Researcher: The target is cofilin from Nematocida: MIGLGENFDIILDQVEKVRTKELLYMVFRFQENNPKIYEIRESHENPNKNNKFIIKDEEELKRGFDIFQSNIKTHGCCYALFDFETNLEDGSSRSLLFLITLIPDEFNVKEKFLYSAHIQRVVENLKTSVKILQINKYEDLSYSRLKQVCLSLKKA

The starting minibinder is: GLEEFNLSSEDREHVERFMDESQAELSKNYKVRLELEQLDPKYPEPEYEVSVFIPSEYEDDEDEIVEILFDIDQDVGLDLNKFEIRVYFEN

Here is the predicted structure of the unmutated complex.
């Protein structure tokens, strides 16, 4: 499980905080495109961290997603661990931890290749179960798309 | 066989070349296996994944393996918006 550089402990600490719903998301990149060294670009507190066992209304969940969508545009190619939550038709909720691999079309081929090819090592280093989703256009990162992916998975 | 995928002639030629050349080059040092998978058709990009499976004993070589794959693609010109490339280490 080698591949996290100087801030390895900090990244794992942040991952745990996303997993336990203290953070809504965290964003990280390879530092200077070196796949052995990571840098944290952003961490965002979960507005519902004190309410994690209460079913939230879906408009509130969408607002959390909108914050993520807006802020992730500032980081270029990156990985983002996002705690997605949505409501089912029966009134219950479902959570899915996404690892978003954001590889926008306008970035160079080597950078795109780097983020795509290394994803499995990144996932292993996170030490948590995630749903990988590669996004090549910012508009494809939408609440409805993540919900559709979340609902397409079989119930546990 | 790539004929089971609905690929354009250009995309088929590119991915077949990429996979064949990657297999040939990586096999010099690794017991490599490559697969092509069609991803969820509900999303326009990426449509496919090329998976590169390497024995886990070579996990420390990942950066070199990725660089080899990248060098091959510079000659091939695979559309990375349609094809994502992933390297897996397996036991």
């Amino acid at each position: 499980m080698i591949g996290l550089g100087e801030n390895f402990d900090i990244i794992l600490d942040q991952v745990e905080k996303v997993r336990t719903k203290e953070l809504l998301y965290m964003v990280f990149r390879f530092q200077e495109n070196n796949p052995k060294i990571y840098e944290i670009r952003e961490s965002h507190e979960n507005p519902n961290k004190n309410n994690k066992f209460i079913i939230k209304d879906e408009e509130e969940l969408k607002r959390g997603f909108d914050i993520f969508q807006s802020n992730i545009k500032t980081h270029g190619c990156c990985y983002a661990l996002f705690d997605f939550e949505t409501n089912l038709e029966d009134g219950s909720s479902r959570s899915l931890l996404f690892l978003i691999t954001l590889i926008p079309d306008e970035f160079n081929v080597k950078e795109k290749f780097l983020y795509s090819a290394h994803i499995q090592r990144v996932v292993e280093n996170l030490k948590t179960s995630v749903k990988i989703l590669q996004i090549n256009k910012y508009e494809d990162l939408s609440y409805s798309r993540l919900k559709q992916v979340c609902l397409s998975l079989k119930k546990a | 066989g790539l004929e089971e995928f609905n690929l354009s002639s250009e995309d088929r030629e590119h991915v077949e070349r990429f996979m064949d050349e990657s297999q040939a080059e990586l096999s010099k040092n690794y017991k490599v296996r490559l697969e092509l998978e069609q991803l969820d058709p509900k999303y326009p990009e990426p449509e496919y994944e090329v998976s590169v499976f390497i024995p886990s004993e070579y996990e420390d070589d990942e950066d070199e393996i990725v660089e080899i794959l990248f060098d091959i693609d510079q000659d091939v010109g695979l559309d990375l918006n349609k094809f994502e490339i992933r390297v897996y280490f397996e036991n």

Modeller: All structures and effects here are computed, and none is confirmed by experiment.

Researcher: What does V66F+Y88F do, in the binder's second helix and third strand?

Modeller: The predicted effect is strongly negative. In the starting design, V66 rests against target F113, A117 and H118, and Y88 against target Q120. The mutant cannot be placed reliably. Phenylalanine may crowd position 66, but the two changes cannot be separated.

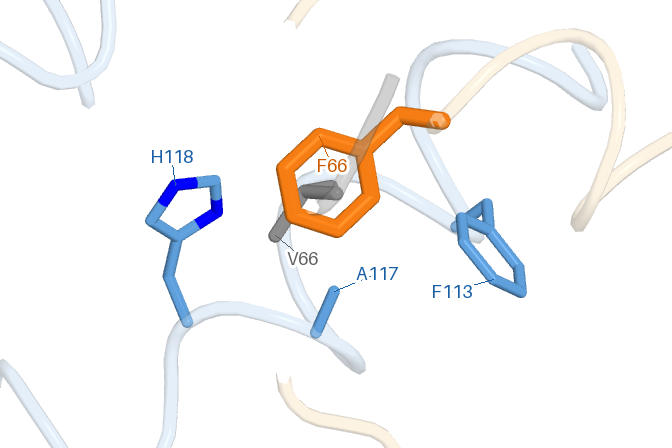
V66F beside target F113, A117 and H118, with the old side chain gray, the new orange and the target blue. These views use one predicted model apiece and draw its polar contacts as dashes; the text follows the consensus of the predictions, so the two can differ.

Researcher: And N81L, in a binder loop?

Modeller: Its predicted effect is also strongly negative. N81 hydrogen-bonds to target D105 and makes a backbone hydrogen bond with target N136. Leucine's side chain cannot hydrogen-bond, which may explain why no convincing complex emerges.

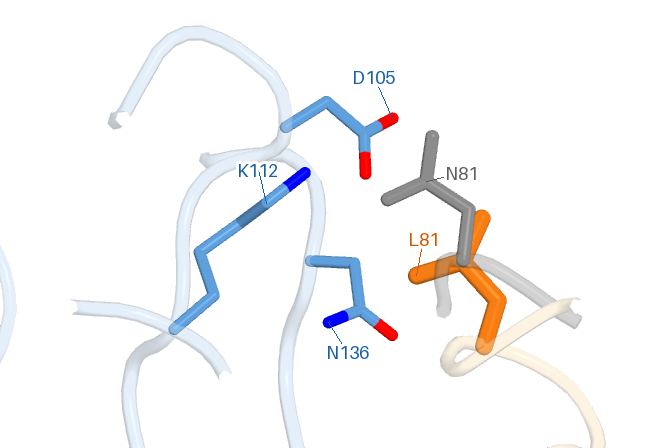
N81L with target D105, K112 and N136.

Researcher: What about L69V, in the second helix?

Modeller: Strongly negative, by prediction. L69 contacts target F113, whereas the mutant's placement is uncertain. Valine is shorter and less suited to helices, so reach or helix stability may suffer.

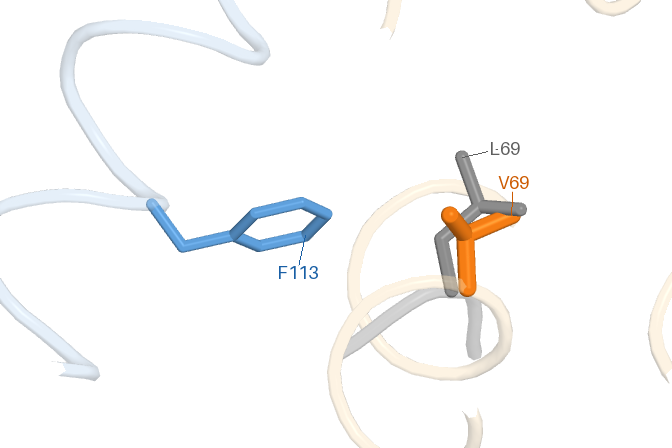
L69V beside target F113.

Researcher: How does I85T fare, in the third strand?

Modeller: The predicted effect is positive, making this the current lead. Threonine keeps the contact with target F113 and the backbone hydrogen bonds with S116 and A117. Binder L80 gains contact with target V109 and binder E84 a hydrogen bond to target Q134, while binder N81 loses both its bonds. The smaller side chain may let this stretch settle differently.

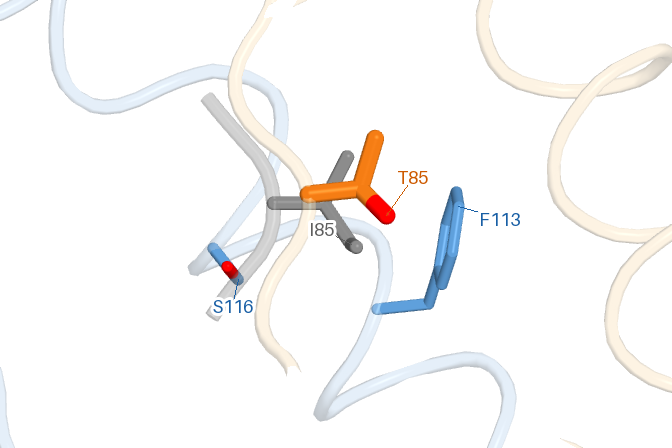
I85T with target F113 and S116.

Researcher: What happens with E62D+V66Y, both in the second helix?

Modeller: The pair has a large negative predicted effect. In the current lead, E62 hydrogen-bonds to target H118 and forms a salt bridge with R121, while binder V66 sits against the same target helix. The mutant has no dependable placement. Aspartate may fall short, tyrosine may be too bulky, or both.

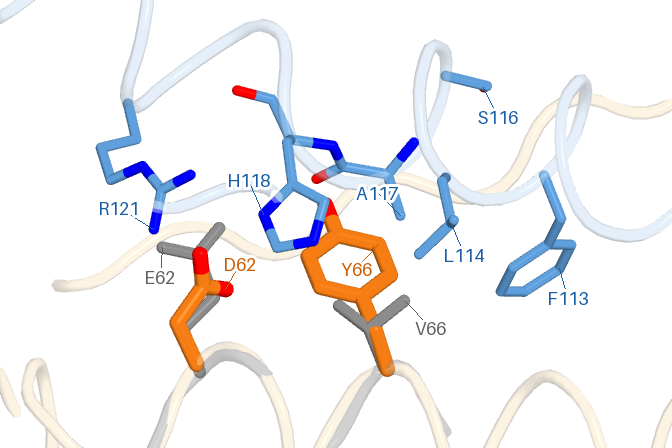
E62D+V66Y overlaid on the earlier design's pose, near target F113, A117, H118 and R121.

Researcher: And F70Y, further along that helix?

Modeller: The predicted effect is negative. Both rings lie against target V109, K110 and F113, so the contacts do not explain the cost of the added hydroxyl.

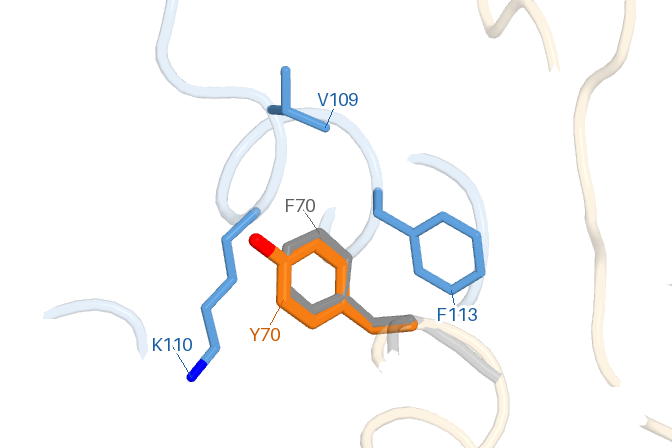
F70Y with target V109, K110 and F113.

Researcher: What about the loop changes E45D+S56R?

Modeller: Together their predicted effect is positive, and both join the current lead. S56 has no lasting contact, but R56 forms a salt bridge with target E124. D45 keeps glutamate's salt bridge to target K137 and now also packs against it, still near the target's acidic D105 and D140. Binder K42 gains a hydrogen bond to target Q148. The new charge pair plausibly helps, though neither change is tested alone.

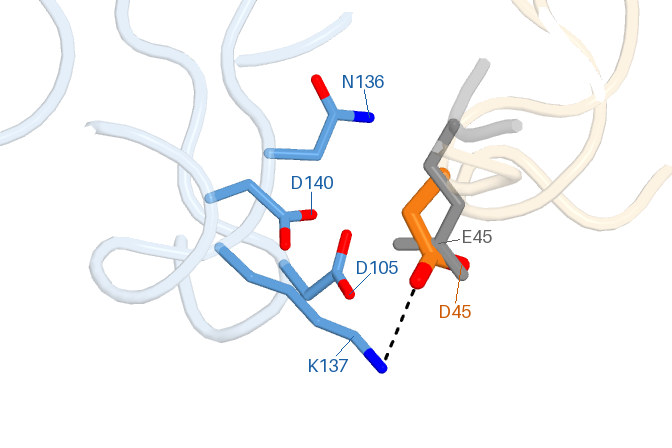
E45D among target D105, N136, K137 and D140.

Researcher: What does V66Q do in the second helix?

Modeller: It has a strongly negative predicted effect. Valine's fit against target F113, A117 and H118 gives way to an unresolved complex. This single change suggests the site prefers something small and nonpolar, consistent with both aromatic double mutants.

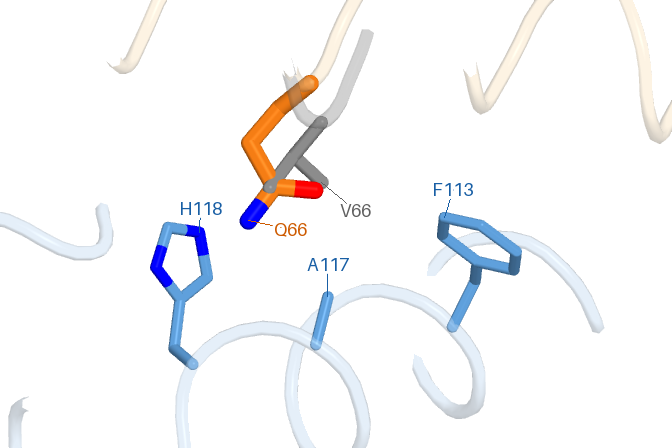
V66Q overlaid on the earlier design's pose, with target F113, A117 and H118.

Researcher: And Q74Y, in the same helix?

Modeller: Negative, in the prediction. Glutamine only grazes target V109, whereas tyrosine packs against it, but binder K42 loses its hydrogen bond to target Q148. The local gain may come at the expense of the wider fit.

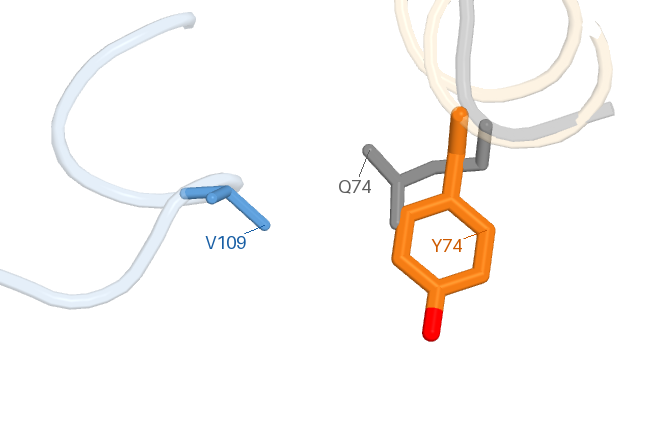
Q74Y beside target V109.

Researcher: How about E84G, in the third strand?

Modeller: The predicted effect is positive, so G84 enters the current lead. Glutamate hydrogen-bonds to target S116 and Q134, while glycine hardly reaches S116. Binder F18 gains contact with target F113. Binder D45 trades its salt bridge with target K137 for contact with N136 and is no longer close to D105. Shedding charge or bulk may outweigh the lost bonds.

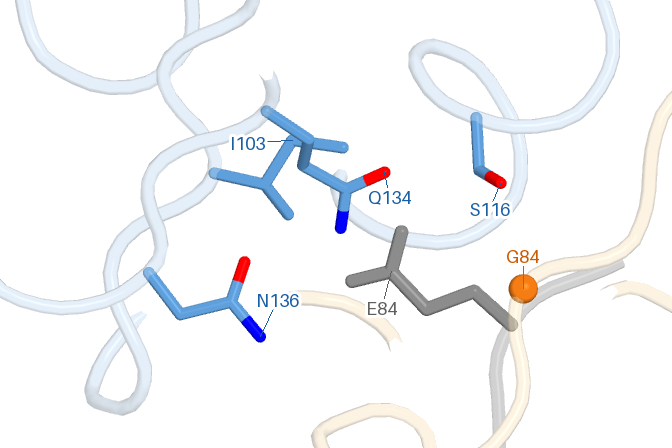
E84G with target I103, S116, Q134 and N136.

Researcher: And G84N at that same position?

Modeller: The predicted effect is neutral, and glycine stays. Asparagine restores hydrogen bonds to target S116 and Q134, while binder F18 loses target F113. Since both uncharged residues do similarly, glutamate's charge may have been the drawback.

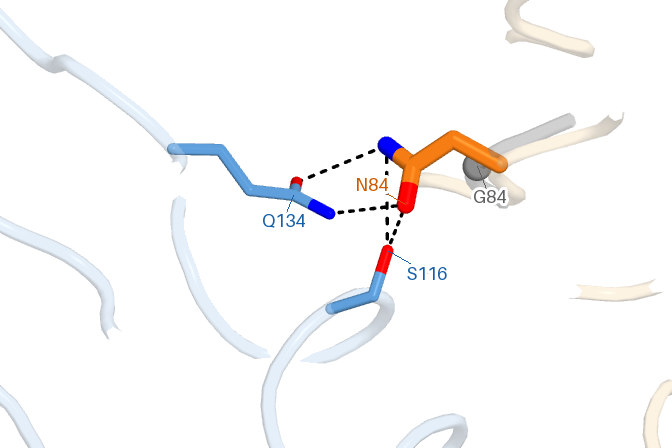
G84N with target S116 and Q134.

Researcher: What does the loop change L80I do?

Modeller: Its predicted effect is positive, and the mutant becomes the current lead. Leucine touches target V109 and F113, whereas isoleucine touches V109 and K112. Binder F89 gains contact with target R121, and binder F18 loses target F113. The different branching may suit this part of the target helix.

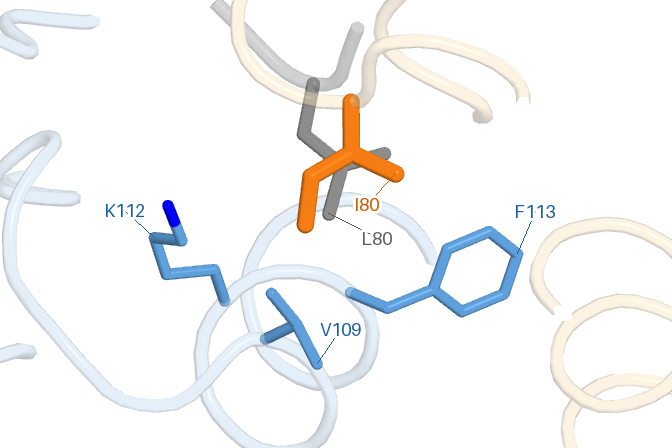
L80I among target V109, K112 and F113.

Researcher: How does F70Y fare in this background?

Modeller: Here the predicted effect is neutral, so F70 remains. Either ring again meets target V109, K110 and F113. The hydroxyl's cost seems to depend on context, but it helps in neither case.

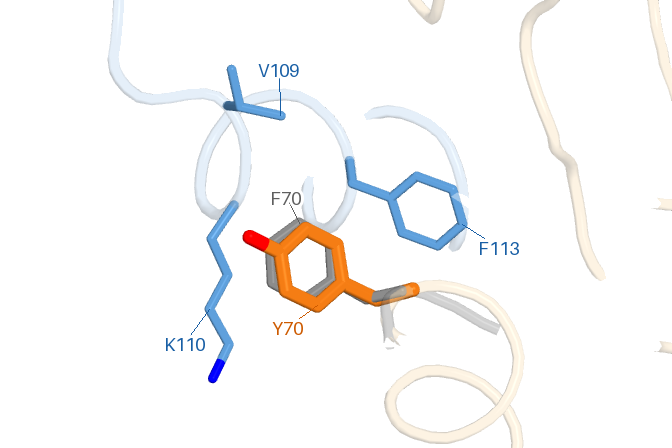
F70Y beside target V109, K110 and F113.

Researcher: What about Y88D, in the third strand?

Modeller: That has a negative predicted effect. Aspartate keeps tyrosine's contact with target Q120 but sits near target E124, probably repelling it. Binder K42 and Y43 also lose their contacts with target S152 and K131, respectively.

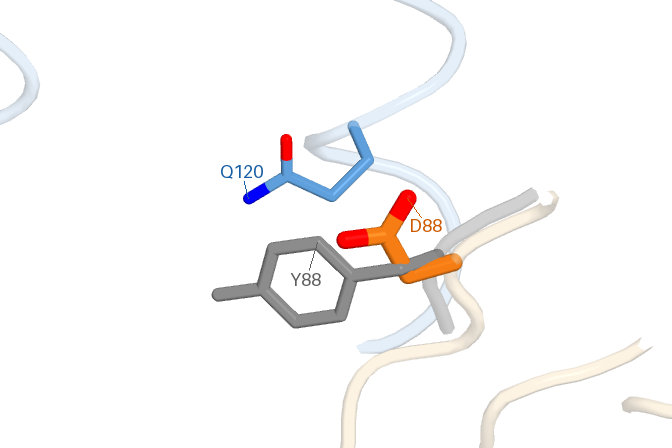
Y88D beside target Q120.

Researcher: And its neighbour, V87Q?

Modeller: The predicted effect is negative. The backbone hydrogen bond with target A117 survives, but binder K42 loses contacts with target R145 and S152, and binder Y43 its hydrogen bond to target K131. Valine favors strands and may help hold the binder's shape.

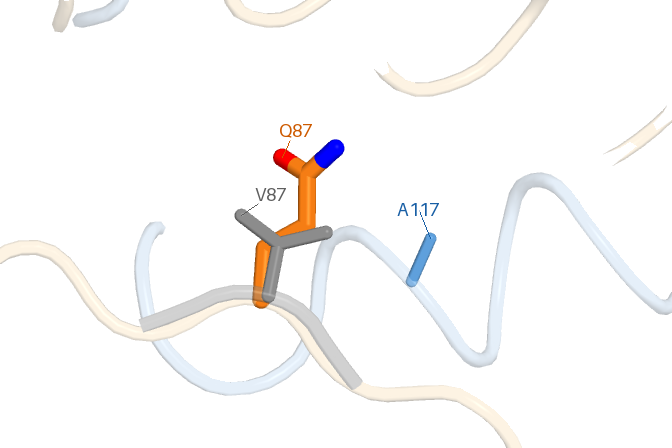
V87Q beside target A117.

Researcher: What does R86Y do on that strand?

Modeller: It comes out negative in the prediction. Both residues contact target I119 and hydrogen-bond to Q134, leaving the decline unexplained.

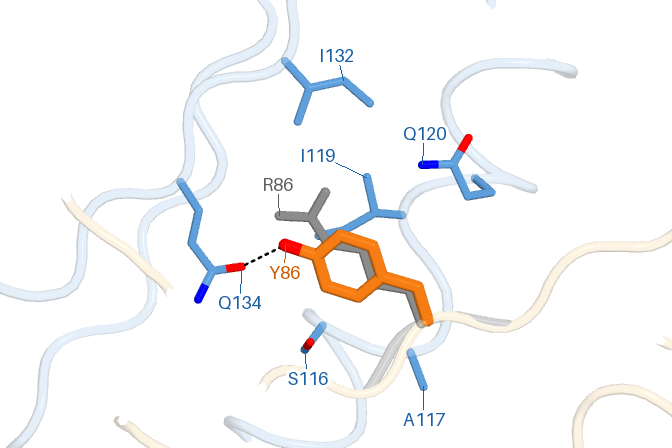
R86Y near target I119, Q120, I132 and Q134.

Researcher: And P44S, in a binder loop?

Modeller: The predicted effect is neutral, so proline stays. It nestles against target I135, D140 and R145, while serine only brushes Q134 and R145. New backbone hydrogen bonds link binder P41 to target R145, and binder Y43 and D45 to target Q134. These may offset the lost packing and binder Y43's lost bond to target K131.

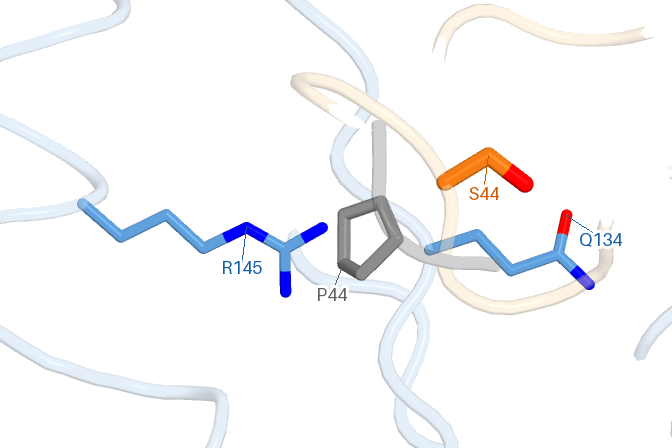
P44S with target Q134 and R145, the old binder overlaid on the new pose.

Researcher: Which design is best overall?

Modeller: The one carrying E45D+S56R+L80I+E84G+I85T, whose predicted effect relative to the start is strongly positive, with a confidently modelled interface: GLEEFNLSSEDREHVERFMDESQAELSKNYKVRLELEQLDPKYPDPEYEVSVFIPREYEDDEDEIVEILFDIDQDVGLDINKFGTRVYFEN

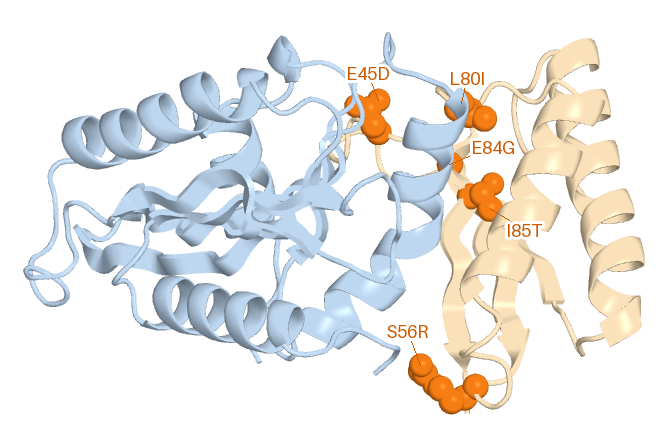
The final complex, with the target pale blue, the binder pale orange and side chains differing from the start as orange spheres.

Researcher: What does this target want from a binder?

Modeller: The predictions favor nonpolar packing around target V109 and F113, with compact valine at binder position 66, leucine at 69, phenylalanine at 70 and isoleucine at 80. Alongside, binder T85 and V87 make backbone hydrogen bonds with target A117. That strand does best with an uncharged residue at 84, arginine at 86 and tyrosine at 88.

Around this core, the favored design pairs opposite charges: binder R56 with target E124, binder E62 with target R121, binder D63 with target K36, and binder E67 with target K110. It also keeps a polar N81, and its loop from K42 to P46 lies against the target around Q134 and R145.

The predictions argue against larger or polar residues at 66, valine at 69, leucine at 81, tyrosine at 74 or 86, glutamine at 87, and an acid at 88 facing target E124.